Researcher: The target is a DUF4142 domain-containing protein from Pirellulaceae: MYAVIALTAFLVSADYDAAIDKLAADPKTASHAHDTLSDAGTEAFPALLGRINDKTVIDNGLFHGATIHKPTIGRVSFEIIQYQIESAWPKGFRDHYALSEQNAAAWLKKHDGLSITQMRIRACADSIDSLSREIETGGITEFRLKNLSFLHDRLGKILDDAKQKQ

The starting design is a 67-residue minibinder: SEEELRRKAVEKLQELIEKLEGSDRSYLELVAEALEAGDLSYEVAVVVVGSRLGREVRERFERAIRS

The predicted pose of the binder on its target:
């Protein structure tokens, strides 16, 4: 049992490492690799975390922002993890993301054993706590209240979706 | 223990919920259900209560869990 499980986990990790390499390949291959990694949920996280510091430049016209940029494999690997856990946020609130390139390994280790849904709940709560502390020290603004309301609505939606699947 | 604190948090959160109406009540009922199911910890519940209902309510809620 344990030897078969360990071998299977190793083979799955090797498949994801190959997909990460393909992020820098031709656009069609890279797009399929990105989908594979994005659809794998937490299964791909160990391989993605192992590549966060990979400075290989991706020069295939994909994975850039509103202007043409050349991201690294490490940056894209982090973004795949972050999007799985906390998705897109309202503009201007990057300071309250639960995850960063610098903390991702420690954050995921701290929450080892949680399901993706449980990780999403925790990350959203971390953002709520961070923004609430900002309000306590810096005061109430319309922008801060709107974003706090968004975070609570998001948490409610995550919780409701989790309930529907049970 | 963590399990005892979680059960106490569910109990005290339900007492809070009984005093609420509208969207606040519906939202915290989801939190209580997730807390009871083990999908979130009592610490997360304290954060959410404080953010939604204010610091004074959070402090009373947190104190009630630990008593």
């Amino acid at each position: 049992m344990y030897a078969v499980i360990a071998l299977t986990a190793f083979l799955v990790s090797a498949d994801y490492d190959a997909a990460i390499d393909k992020l820098a390949a031709d656009p069609k291959t890279a797009s399929h690799a990105h989908d594979t990694l994005s659809d794998a949920g937490t299964e791909a996280f160990p391989a993605l975390l192992g590549r966060i510091n990979d400075k290989t430049v991706i020069d295939n016209g994909l994975f850039h922002g509103a202007t043409i940029h050349k991201p690294t494999i490490g940056r894209v690997s982090f973004e795949i993890i972050q999007y799985q856990i906390e998705s897109a946020w309202p503009k201007g609130f990057r300071d309250h993301y639960a995850l960063s390139e610098q903390n991702a390994a420690a954050w995921l280790k701290k929450h080892d054993g949680l399901s993706i849904t449980q990780m999403r709940i925790r990350a959203c709560a971390d953002s709520i706590d961070s923004l609430s502390r900002e309000i306590e020290t810096g005061g109430i603004t319309e922008f801060r209240l709107k974003n706090l309301s968004f975070l609570h609505d998001r948490l409610g939606k995550i919780l409701d979706d989790a309930k529907q699947k049970q | 223990s963590e399990e005892e604190l979680r059960r106490k948090a569910v109990e005290k959160l339900q007492e809070l919920i009984e005093k609420l109406e509208g969207s606040d009540r519906s939202y915290l009922e989801l939190v209580a259900e997730a807390l009871e199911a083990g999908d979130l910890s009592y610490e997360v519940a304290v954060v959410v209560v404080g953010s939604r209902l204010g610091r004074e309510v959070r402090e009373r809620f947190e104190r009630a869990i630990r008593s």

Where do they meet?

Modeller: On a mostly helical target surface running from Q118 to Q166. From the binder, Y27, L30 and E33 in helix 2, loop residues D39 and L40, and V44, V47, S51 and R52 in helix 3 make contact. All structures and binding effects here are computed, not measured. Each candidate is compared with the reference, the best design so far.

Researcher: What happens with L30F and V47I together? Binder L30 lies against target L159 and D160, and V47 against D129.

Modeller: The candidate is predicted to bind far worse, with no reliable pose. Added bulk may crowd the interface, but neither mutation can be singled out.

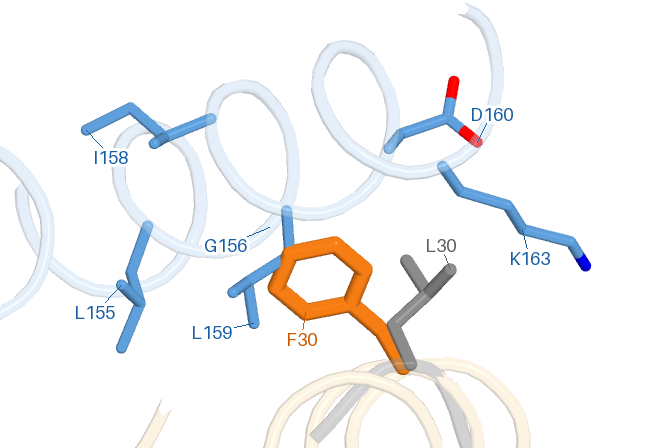
L30F overlaid on the reference pose near target L159 and D160, with the old side chain gray, the new one orange and target residues blue. Only one of the repeated predictions is pictured each time, with dashes for its possible hydrogen bonds; a bond that most other predictions lack is treated as absent in the text.

Researcher: And Y27L? The binder's tyrosine hydrogen-bonds to target H152 and rests against H152, L155 and G156.

Modeller: Predicted affinity decreases sharply, and no dependable complex emerges. Leucine has neither ring nor hydroxyl, so it probably sacrifices both packing and the hydrogen bond.

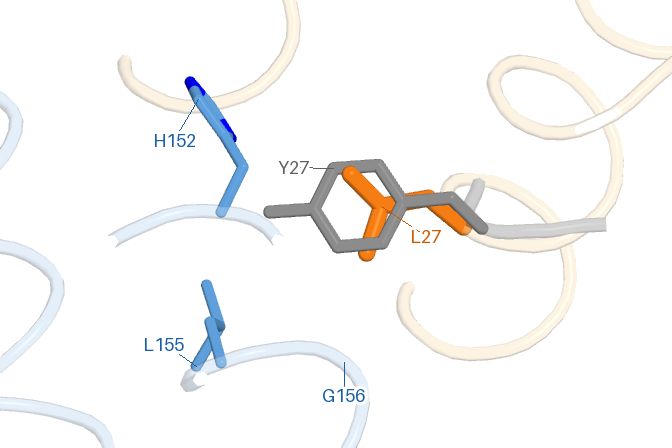
Y27L overlaid on the reference pose beside target H152, L155 and G156.

Researcher: What about Y27F with L30M, changing the residues facing target H152 and L159?

Modeller: The pair is computed to be strongly unfavorable, leaving the binder's placement uncertain. Phenylalanine keeps the ring but cannot hydrogen-bond to H152, a plausible cause, although methionine's effect isn't separated.

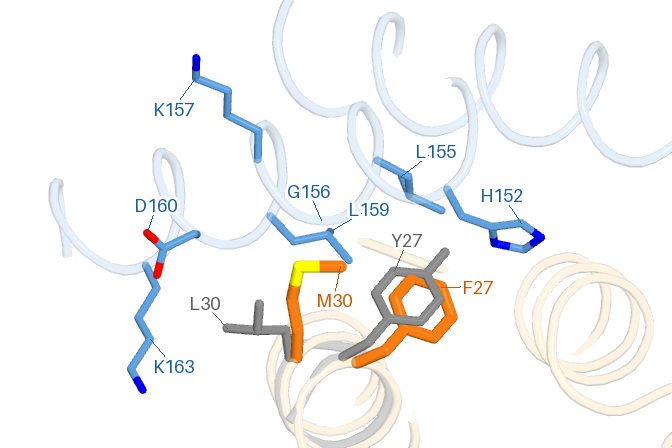
Y27F and L30M overlaid on the reference pose near target H152, G156 and L159.

Researcher: Binder L16, in helix 1, has no consistent target contact. What does L16I do?

Modeller: It is predicted to improve binding and joins the reference. I16 also stays off the target, but binder L40 now reaches target L159. A shift in the binder's internal packing might be responsible; the contacts don't establish that.

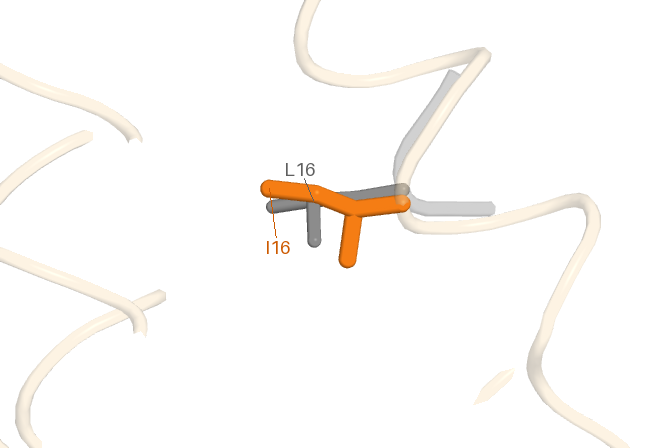
L16I, with no target residue close enough to show.

Researcher: Binder A34, in helix 2, only grazes target L159. How does A34Y fare?

Modeller: It is predicted to bind much more weakly and has no trustworthy pose. There may be too little room here for an aromatic ring.

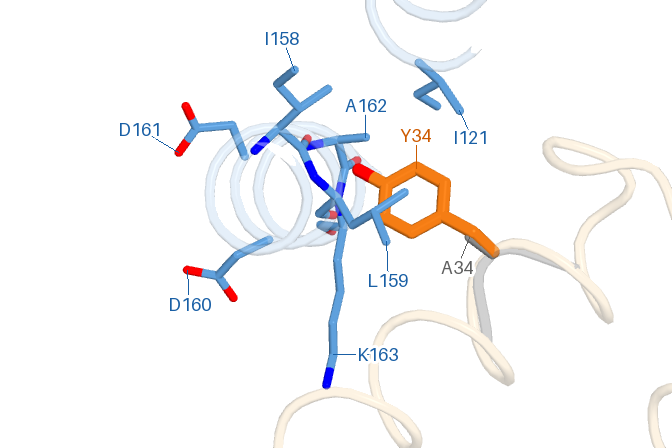
A34Y overlaid on the reference pose near target I121, L159 and A162.

Researcher: And R52H, where the binder's arginine leans on target H152?

Modeller: Predicted affinity decreases. Histidine still touches H152, and binder R58 gains a salt bridge to target E136, but binder D39 loses its hydrogen bond to Q166 and L40 leaves L159. The shorter side chain may seat the binder differently.

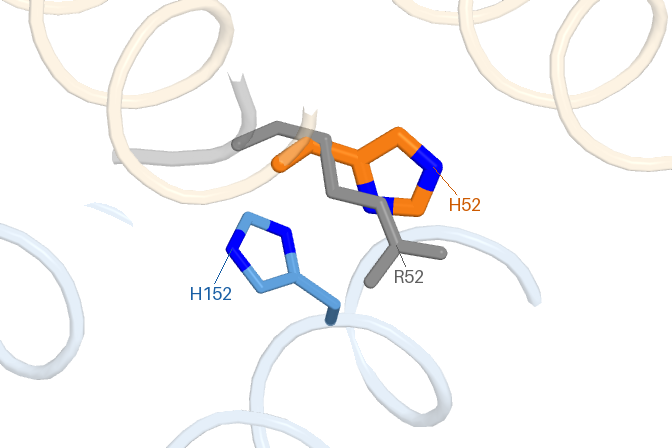
R52H beside target H152.

Researcher: What about E18A, at a helix 1 position with no regular target contact?

Modeller: Predicted binding is essentially unchanged, so the reference stays. Alanine makes no lasting contact either. The D39 and L40 contacts with target Q166 and L159 vanish here too, so their loss alone may not explain R52H.

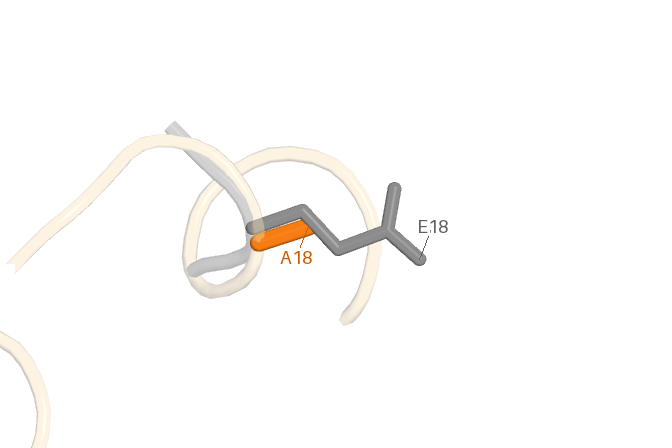
E18A, with no target residue near enough to draw.

Researcher: In the reference, binder L30 covers target G156, L159 and D160. What does L30E do?

Modeller: It is predicted to impair binding severely, with no convincing pose. Glutamate would bring negative charge beside D160 and against nonpolar L159, both probably costly.

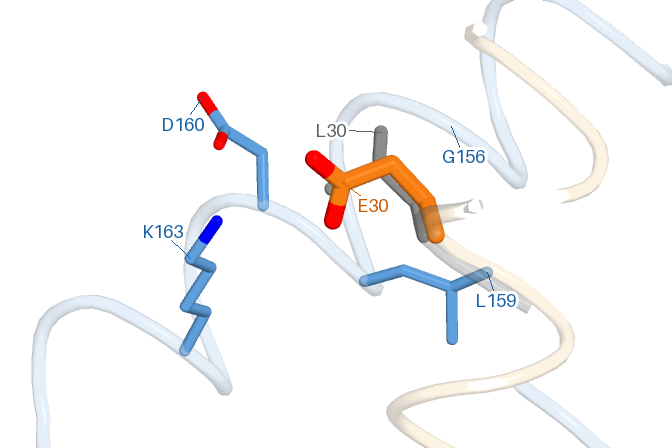
L30E near target G156, L159, D160 and K163.

Researcher: And Y27H, replacing the tyrosine that hydrogen-bonds to target H152 and touches L155 and G156?

Modeller: This candidate is predicted to bind far worse and finds no reliable arrangement. Histidine can hydrogen-bond but is shorter. With the leucine and phenylalanine candidates, that suggests the site needs tyrosine's combination of ring, reach and hydroxyl.

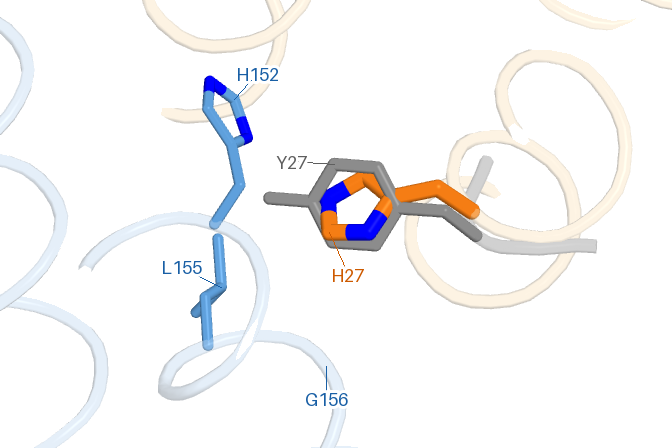
Y27H beside target H152, L155 and G156.

Researcher: Binder V44 sits against target R122 and A125. How about V44W?

Modeller: The mutation is computed to be unfavorable. Tryptophan touches A125 and D129. Binder D39 trades Q166 for hydrogen bonds to Q118 and R122, while L40 loses both I121 and L159. The large ring seems to displace the neighboring loop.

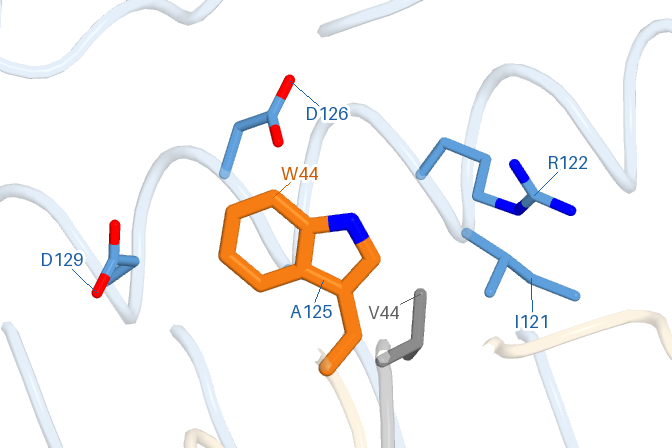
V44W near target R122, A125 and D129.

Researcher: What about L30M with L40M? Binder L30 touches target G156, L159 and D160; L40 touches I121 and L159.

Modeller: Predicted affinity increases greatly, and both enter the reference. The methionines keep the same partners, though binder Y27 loses L155. Flexible nonpolar chains may fit around L159 better, but the credit can't be divided. The result also points to Y27F as the likelier problem in the earlier pair.

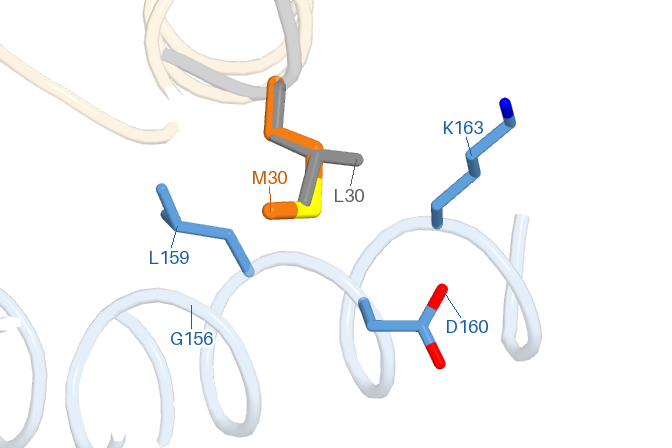
L30M near target G156, L159, D160 and K163.

Researcher: And V47I alone, where the binder's valine meets target D129?

Modeller: It is predicted to bind more tightly and is carried forward. Isoleucine still rests on D129, and its extra carbon may fill the space better. That casts suspicion on L30F in the first candidate, although the background differs.

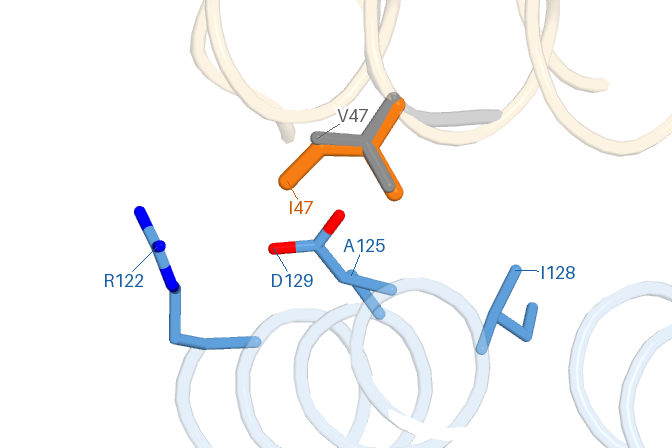
V47I near target A125, I128 and D129.

Researcher: From that contact with target D129, what does I47K do?

Modeller: The candidate is predicted to bind worse. Lysine keeps D129 and forms a salt bridge with target D126, but approaches positively charged R122, and binder V44 loses A125. Repulsion and poorer packing probably outweigh the new ion pair.

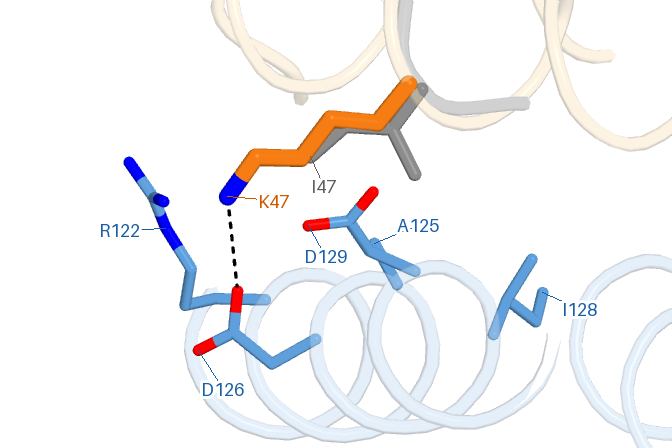
I47K among target R122, D126 and D129.

Researcher: Binder S51 hydrogen-bonds to target S132 and H152. What about S51E?

Modeller: Predicted affinity decreases steeply, and the pose becomes unreliable. Glutamate is probably too long for this spot and would put negative charge near target D129.

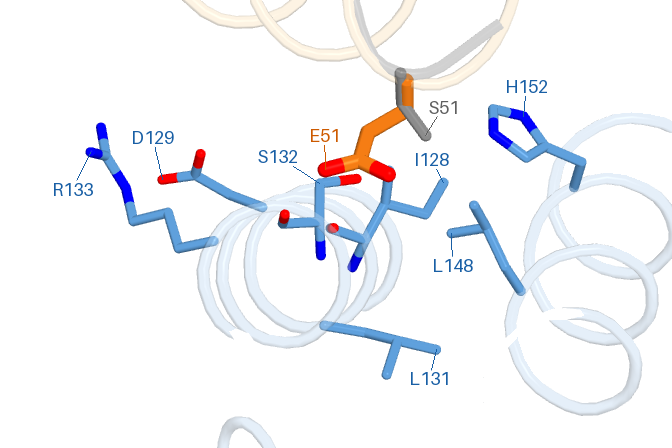
S51E overlaid on the reference pose near target D129, S132 and H152.

Researcher: And V31P with E33D? Binder V31 only brushes target L159, while E33 lies against K163 and forms a salt bridge with it.

Modeller: Together they are predicted to impair binding heavily, leaving no credible pose. Proline could disrupt helix 2, and aspartate may fall short of K163; either or both could be responsible.

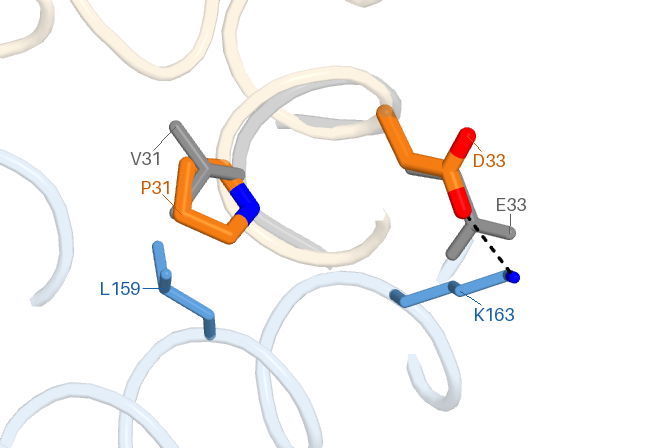
V31P and E33D near target L159 and K163.

Researcher: What about E33V with I47Q, changing the salt bridge to target K163 and the contact with D129?

Modeller: This candidate is predicted to bind more weakly. V33 touches K163 without the salt bridge. Q47 keeps D129 and hydrogen-bonds to the backbone of target A125, but binder M40 loses I121 and V44 loses A125. Lost charge pairing and lost packing may both contribute.

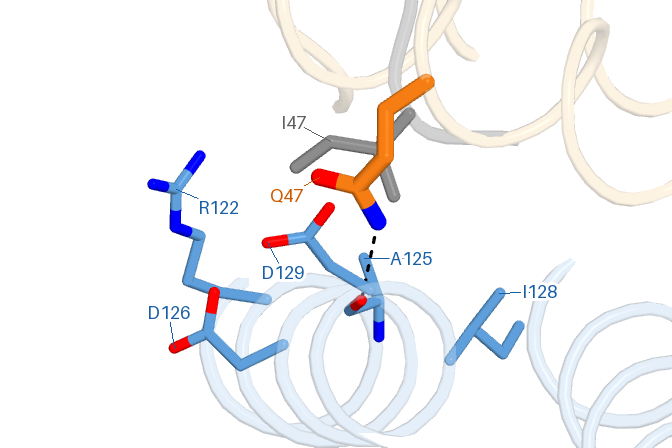
I47Q near target A125 and D129.

Researcher: Which design comes out best overall?

Modeller: The one carrying L16I, L30M, L40M and V47I, predicted to bind far better than the start, with a confidently modelled interface: SEEELRRKAVEKLQEIIEKLEGSDRSYLEMVAEALEAGDMSYEVAVIVVGSRLGREVRERFERAIRS

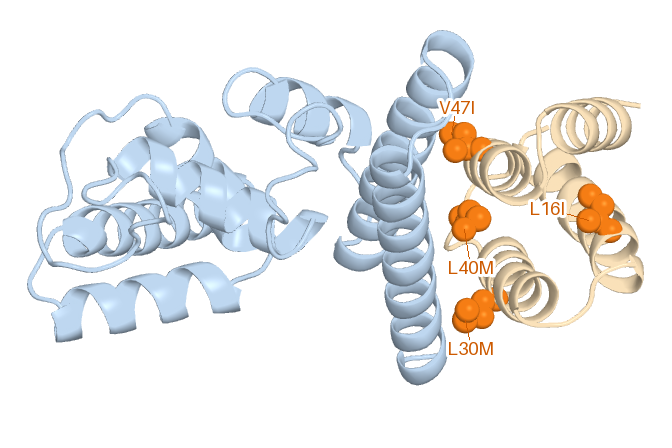
The final complex, with the target pale blue, the binder pale orange and side chains that differ from the start as orange spheres.

Researcher: So what does this target want from a binder?

Modeller: The predictions favor Y27 and a small S51 hydrogen-bonding to target H152, with R52 alongside. They favor flexible nonpolar side chains around target L159, with methionines at binder 30 and 40 supported as a pair. Helix 3 suits compact nonpolar residues, V44 against target A125 and I47 against D129. Binder E33 pairs with K163, though it is never changed alone, and I16 appears to help indirectly.

They argue against replacing Y27, large rings at binder 34 or 44, glutamate at 30 or 51, lysine at 47, and probably proline within helix 2. A new salt bridge or hydrogen bond does not guarantee better predicted binding, particularly when existing packing is lost.